# Fitting a nanobody to MazG

A tryptophan sits in a loop between helices, with an arginine nearby and a spread of acidic side chains beyond. This is our site on the target, a bacterial MazG nucleotide pyrophosphohydrolase.

Target sequence: MAQLPEKPTLSDLQSYVAAVCQERGWTKDSPSEKFVLFIEEVGELAKAMRNAAGLYEEKAKQRDIDLEEEFADVLSYILDLANTFNIDLEKAFRAKEQVNETRVWE

Starting nanobody: QVQLVESGGGLVQAGGSLRLSCAASGIIRRILMMAWYRQDPGKQRALVARINKFGFTYYDDSVKGRFTISRDNAKNTVHLQMNSLKPEDTAVYYCNAFKSILSPDYWGQGTQVTVSS

Here is the predicted structure of the unmutated complex.
Amino acid sequence: MAQLPEKPTLSDLQSYVAAVCQERGWTKDSPSEKFVLFIEEVGELAKAMRNAAGLYEEKAKQRDIDLEEEFADVLSYILDLANTFNIDLEKAFRAKEQVNETRVWE
Amino acid sequence: QVQLVESGGGLVQAGGSLRLSCAASGIIRRILMMAWYRQDPGKQRALVARINKFGFTYYDDSVKGRFTISRDNAKNTVHLQMNSLKPEDTAVYYCNAFKSILSPDYWGQGTQVTVSS
Repeated sequence: MAQLPEKPTLSDLQSYVAAVCQERGWTKDSPSEKFVLFIEEVGELAKAMRNAAGLYEEKAKQRDIDLEEEFADVLSYILDLANTFNIDLEKAFRAKEQVNETRVWE
Repeated sequence: QVQLVESGGGLVQAGGSLRLSCAASGIIRRILMMAWYRQDPGKQRALVARINKFGFTYYDDSVKGRFTISRDNAKNTVHLQMNSLKPEDTAVYYCNAFKSILSPDYWGQGTQVTVSS
């Protein structure tokens, strides 16, 4: 099983998710199949967020744990999708930020 | 927690069929992936087939067309129908599941499949 460094960079996270998906044979799913799974997990995050806000009956401690786990799960799907398209997320984020820094608000 | 119990292994002649079953405890709709692996002594487990919670499947090339994985979410079970068995299919078969990309793997105890010539 792949190992994650103590303070992982975004690249470390992408590499870790890629290795886990490779070991489990998940790299064979199409991008569309992966996207459907990602969207479902976003729905689970929304449910966890509503529970944390007290919109549904749940124990307070369980609500906090569920929310943290759903954020991690959603992130893992974003990392997997980025890997599927060979996107370096750090470089993409920096490139977008550089464009924004040169923008003139009108 | 997910607990997995396999059944259906045994001895069969080449060309024959077996159906492996794996019962998962817990709410199966939150199980992202269920899979069958097989292992020869001294080697790493190798993926045979997998199925996600929406029914999308993958098969190793060595079993494609001969094996069929299926999943019954209402019964919390996954099955591997193995047809046209070859002596090379002889191995211990393990049921595997995980709930998310970041969750730990859950494994069954394994079931022996032996295909005689």

Every structure and every shift in binding here comes from computation, not experiment. Numbering is sequential along each chain, without an antibody scheme. Each trial alters the incumbent, the best binder so far, and its substitutions carry forward only if predicted binding improves.

## 1. R50D and S100H

The binder's R50, in CDR2, hydrogen-bonds to the target's G25 backbone and pairs with D29, while S100, in CDR3, hydrogen-bonds to target D73. Do R50D and S100H reduce binding?

Yes, predicted binding falls. The complex cannot be modelled reliably, so contacts offer no explanation. An acid near D29 or a bulky ring near D73 could be responsible.

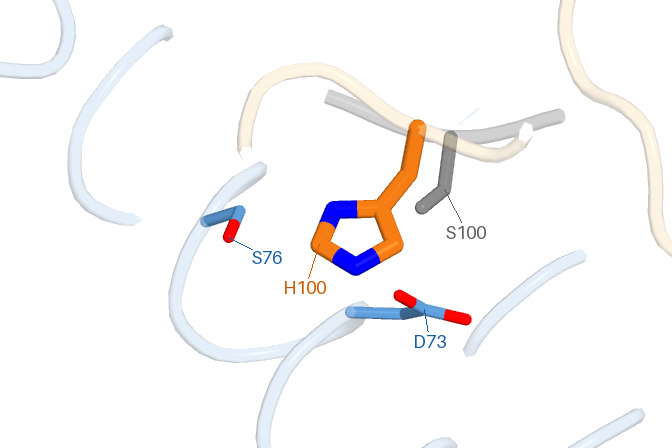
S100H beside target D73 and S76, with the old side chain gray, the new one orange and target residues blue. Here and below, any dashes link polar atoms that lie close in one sampled model; a bond that most other predictions lack is treated as absent in the text.

## 2. R50Y and F56R

Along CDR2 from R50, the binder's F56 rests against target E33. Is the R50Y, F56R variant likely to gain or lose affinity?

Neither; predicted affinity holds. Y50 only grazes the target loop, while R56 forms a salt bridge with E33, perhaps offsetting the one lost.

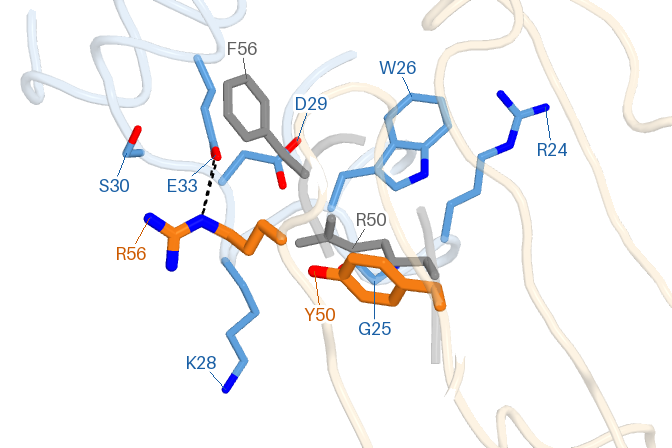
R50Y and F56R with target G25, K28, D29 and E33.

## 3. F56N and L102I

F56 still meets target E33, and CDR3's L102 lies against target A72 and S76. What happens when the binder carries F56N and L102I?

Predicted binding improves, making this the incumbent. N56 hydrogen-bonds to E33, and I102 keeps leucine's partners. Target D29 trades its salt bridge with binder R50 for a hydrogen bond with binder N52. An amide may suit this acidic patch, but neither substitution is tested alone.

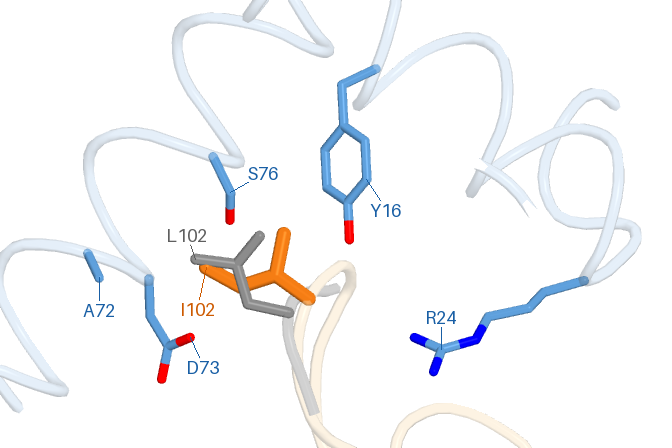
L102I with target Y16, A72 and S76.

## 4. N52R and I102Y

Now CDR2's N52 bonds to target D29, and I102 covers target A72 and S76. Can you tell whether N52R with I102Y loses or gains affinity?

It is predicted to lose affinity. R52 pairs with D29 and touches target W26, while Y102 exchanges S76 for target Y16. Either larger side chain may fit awkwardly, despite the new salt bridge.

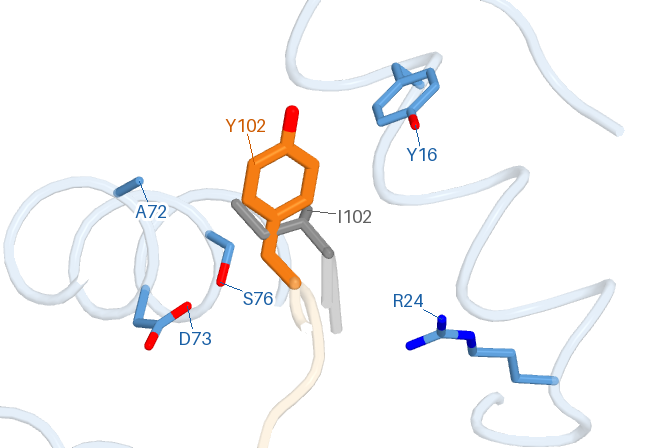
I102Y with target Y16, A72 and S76.

## 5. R30H and I101Y

CDR1's R30 forms salt bridges with target E41, E44 and E70. CDR3's I101 nestles among target W26, S76, Y77 and D80, its backbone bonding to R24. Do R30H and I101Y give the target a stronger partner?

No, a weaker one is predicted. H30 merely touches E44. Y101 reaches target C21 but loses W26 and R24. Both lost charge pairing and altered packing are plausible causes.

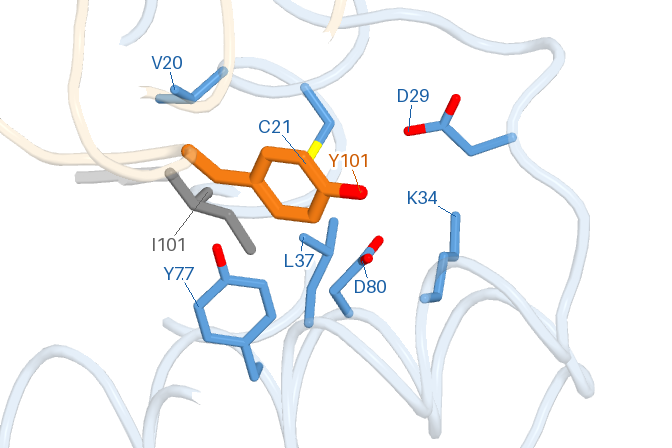
I101Y with target C21, Y77 and D80.

## 6. N52T and F98Y

The binder's N52 bonds to target D29, and CDR3's F98 leans on target R24. Would N52T with F98Y bind better or worse than the incumbent?

About the same, by prediction. T52 keeps the bond and packs against D29, and Y98 adds target W26. Binder R50 loses its bond to target G25, so gains and losses may cancel.

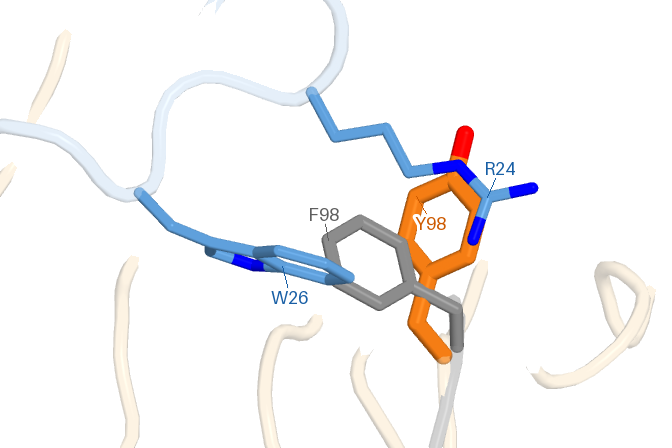
F98Y with target R24 and W26.

## 7. F54L and S100G

CDR2's F54 covers target E33, V36 and L37, while S100 bonds to target D73 and, through its backbone, R24. Do F54L and S100G reduce binding?

No, computed binding holds. L54 gives up V36, and G100 keeps only the backbone bond, suggesting that serine's hydroxyl is dispensable.

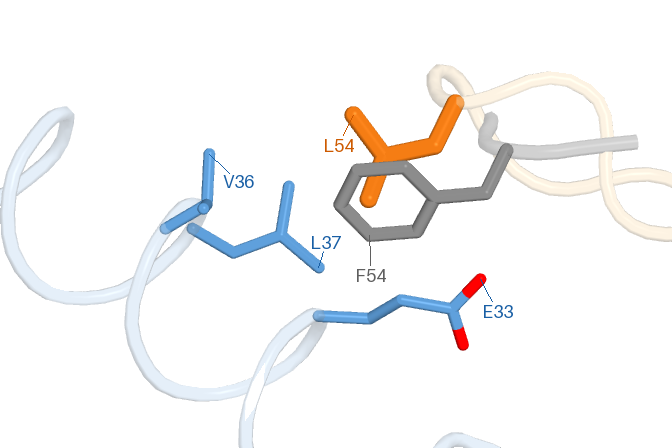
F54L with target E33, V36 and L37.

## 8. N56S and I102T

The binder's N56 bonds to target E33, and I102 rests on target A72 and S76. Should we expect N56S with I102T to gain or lose affinity?

The expectation is a loss. S56 still reaches E33, but T102 only brushes the target, and binder N52 loses target D29. Thinner hydrophobic packing may contribute.

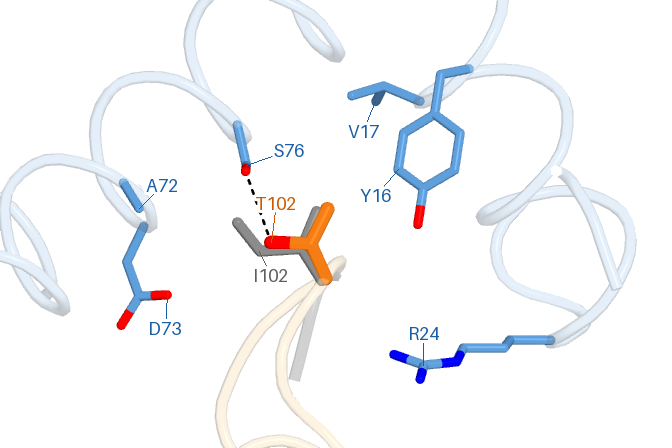
I102T with target Y16, R24, A72 and S76.

## 9. S100L

Return to the binder's S100, bonded to target R24 and D73. What happens with S100L alone?

Predicted binding deteriorates, and no dependable arrangement of the complex emerges. Since glycine is tolerated in trial 7, leucine is probably too bulky or greasy for this polar spot.

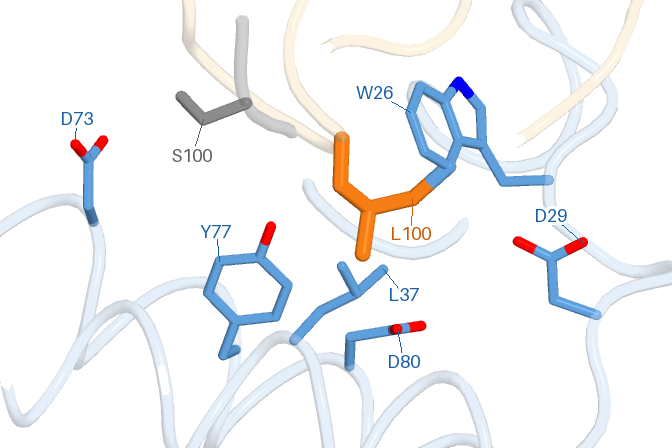
S100L with target W26, D73 and Y77.

## 10. K53S and F54L

CDR2's K53 pairs with target E40 and touches L37, on the helix that F54 also covers. Would you say K53S with F54L loses or gains affinity?

Neither is predicted. S53 makes little contact, while L54 keeps phenylalanine's partners. Binder R30 switches from target E70 to E40, and binder R29 picks up target D66 and E70, which may compensate.

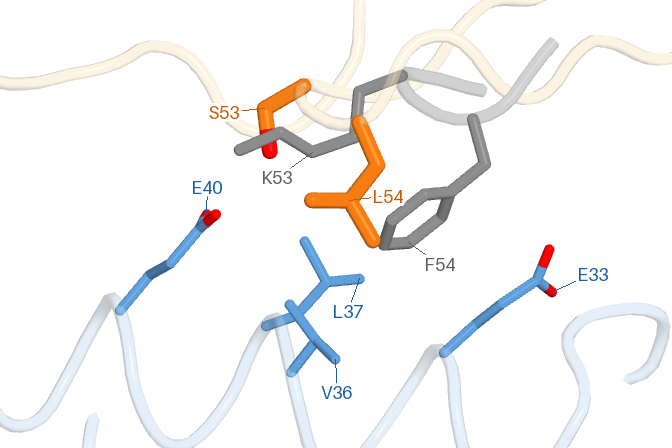
K53S and F54L with target E33, V36, L37 and E40.

## 11. S100D and D105Q

S100 bonds to target D73, and CDR3's D105 forms a salt bridge with target R24. Do S100D and D105Q make a stronger partner?

No, an equivalent one, as modelled. Q105 has no lasting contact, and D100 sits near the like charges of target E41 and D73. Its new hydrogen bond to target Y77 may help, but the contacts do not fully explain this tolerance.

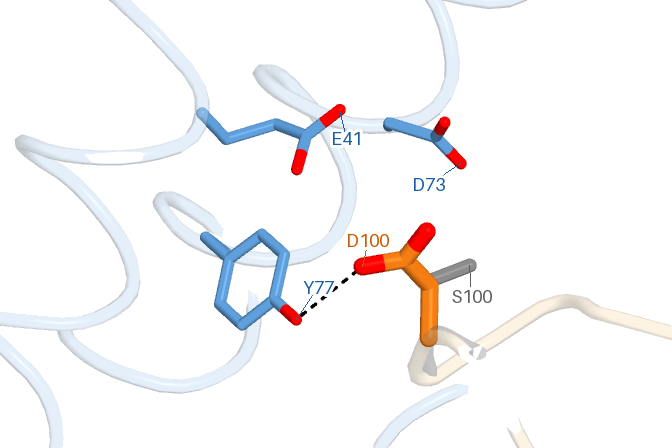
S100D with target E41, D73 and Y77.

## 12. R50K and N52T

The binder's R50 holds the target's G25 backbone, and N52 bonds to target D29. Would R50K with N52T bind better or worse?

Better, by prediction, and both join the incumbent. K50 shifts to the backbone of target R24, T52 adds packing on D29, and binder N56 and T57 engage target K28. CDR2 may sit more snugly, though the credit cannot be divided.

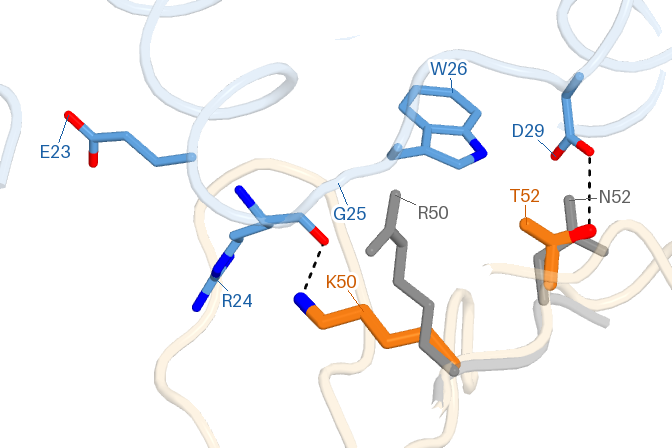
R50K and N52T with target R24, G25 and D29.

## 13. K50G

The binder's K50 now lies against target R24 and bonds to its backbone. Does K50G reduce binding?

No, predicted binding rises greatly, and G50 is kept. Glycine has no stable contact itself, but binder M33 gains target G25, and binder L32 and K53 regain target L37. Removing a long side chain probably lets its neighbours settle against the target, which would outweigh the lost bond.

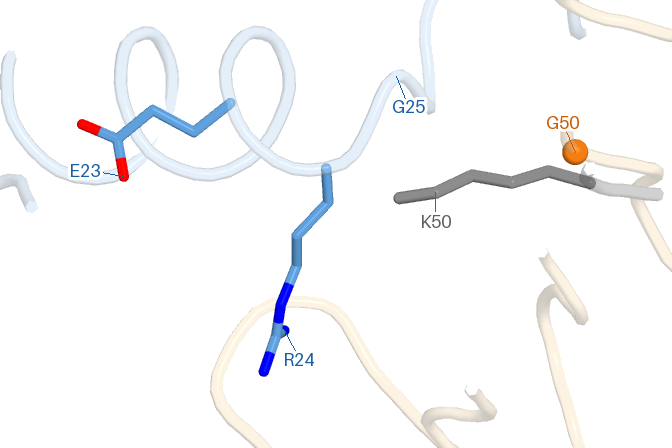
K50G with target E23, R24 and G25.

## 14. F54Y and N56E

F54 now touches target D29, E33, V36 and L37, while N56 hydrogen-bonds to target D29, E33 and the K28 backbone. Is F54Y with N56E likely to gain or lose affinity?

A large loss is predicted. Y54 retains only V36 and L37. E56 forfeits the hydrogen bonds and puts a negative charge beside E33, so repulsion is a likely contributor.

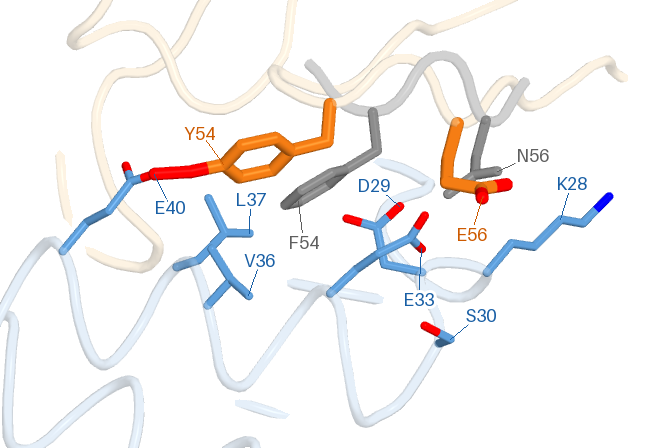
F54Y and N56E with target K28, D29, E33, V36 and L37.

## 15. F98Y and D105S

The binder meets target R24 with F98's ring and D105's charge. What becomes of binding with F98Y and D105S?

It is expected to weaken. Y98 adds a hydrogen bond to R24, but S105 loses the salt bridge. That loss may matter in this setting, although trial 11 tolerates it, so the explanation is incomplete.

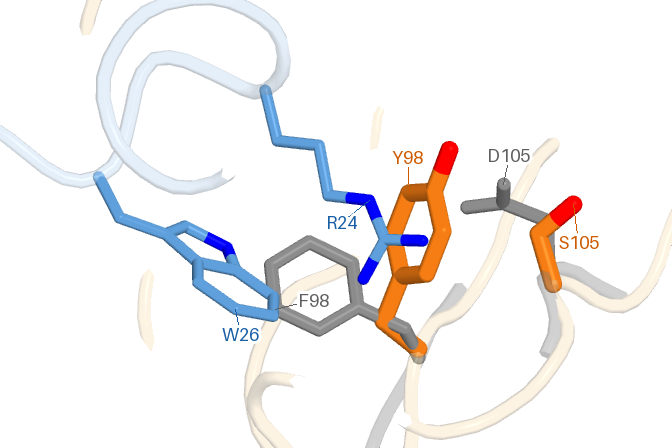
F98Y and D105S with target R24 and W26.

## 16. T52N and S100I

T52 both bonds to and packs against target D29, and S100 bonds to target D73. Can you judge whether T52N with S100I loses or gains affinity?

Predicted affinity drops sharply. N52 keeps the bond without the packing, and I100 presses against target D73 and Y77 with no hydroxyl to offer. As with leucine, a greasy group beside an acid seems unfavorable, though T52N may share the cost.

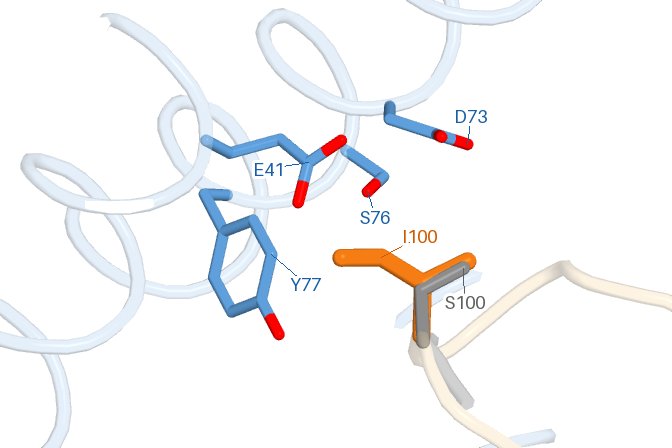
S100I with target E41, D73, S76 and Y77.

## 17. F54L and N56F

The binder's F54 and N56 both span target D29 in the loop and E33 in the helix. Do F54L and N56F offer a stronger partner?

No, a far weaker one is predicted. Both new side chains lie on the helix, against target V36 and L37, and N56's hydrogen bonds vanish. F54L is tolerated in earlier pairs, so suspicion falls mainly on N56F.

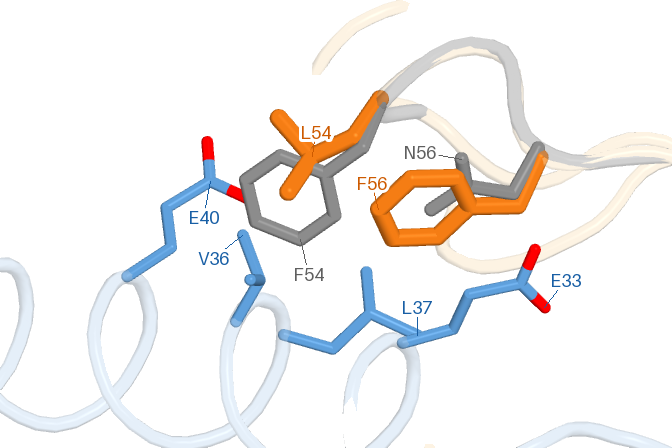
F54L and N56F with target E33, V36, L37 and E40, the old binder overlaid on the new pose.

## 18. L32F and N56G

CDR1's L32 touches target W26 and L37, while N56 ties together target K28, D29 and E33. Would L32F with N56G bind better or worse?

Far worse, by prediction. F32 keeps leucine's partners, but G56 scarcely reaches the loop. Losing the amide is the likelier cause, though the larger ring may also crowd the interface.

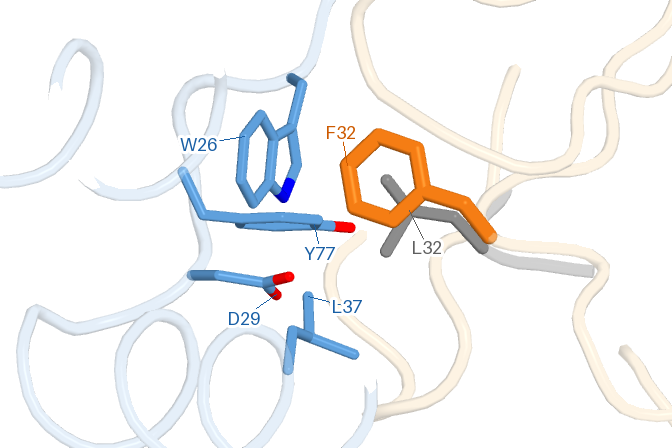
L32F with target W26, D29, L37 and Y77.

## What this target wants

The best design comes from trial 13. It carries R50G, N52T, F56N and L102I, and is predicted to bind far better than the start, with a confidently modelled interface.

Final nanobody: QVQLVESGGGLVQAGGSLRLSCAASGIIRRILMMAWYRQDPGKQRALVAGITKFGNTYYDDSVKGRFTISRDNAKNTVHLQMNSLKPEDTAVYYCNAFKSIISPDYWGQGTQVTVSS

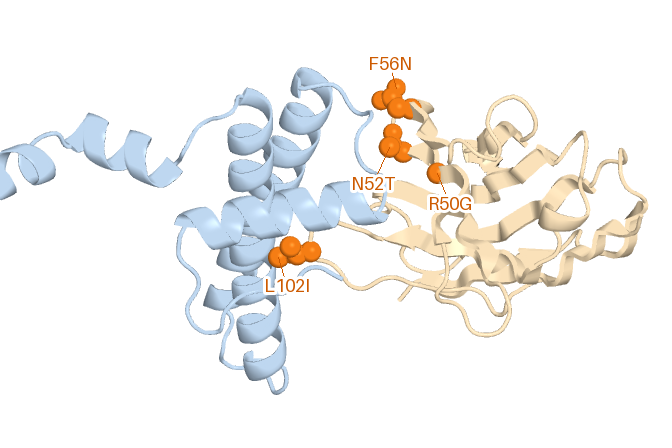
The final complex, with the target pale blue, the binder pale orange and side chains that differ from the start as orange spheres.

In CDR2, the predictions favor glycine at 50, the one gain traced to a single substitution, and compact, neutral hydrogen-bonding residues nearby: T52 for target D29, and N56 for target K28, D29 and E33. Position 54 appears to accept phenylalanine or leucine against target L37.

Elsewhere they favor surrounding target W26 with the binder's hydrophobic L32, M33 and I101, and laying I102 on target A72 and S76. Target R24 is held by binder F98, D105 and the CDR3 backbone, while binder R29, R30 and K53 meet the target's glutamates.

They disfavor bulky hydrophobic residues at binder position 100. Paired substitutions also caution against an acid at 50, tyrosine at 101, tyrosine or threonine at 102, and giving up R30 or N56.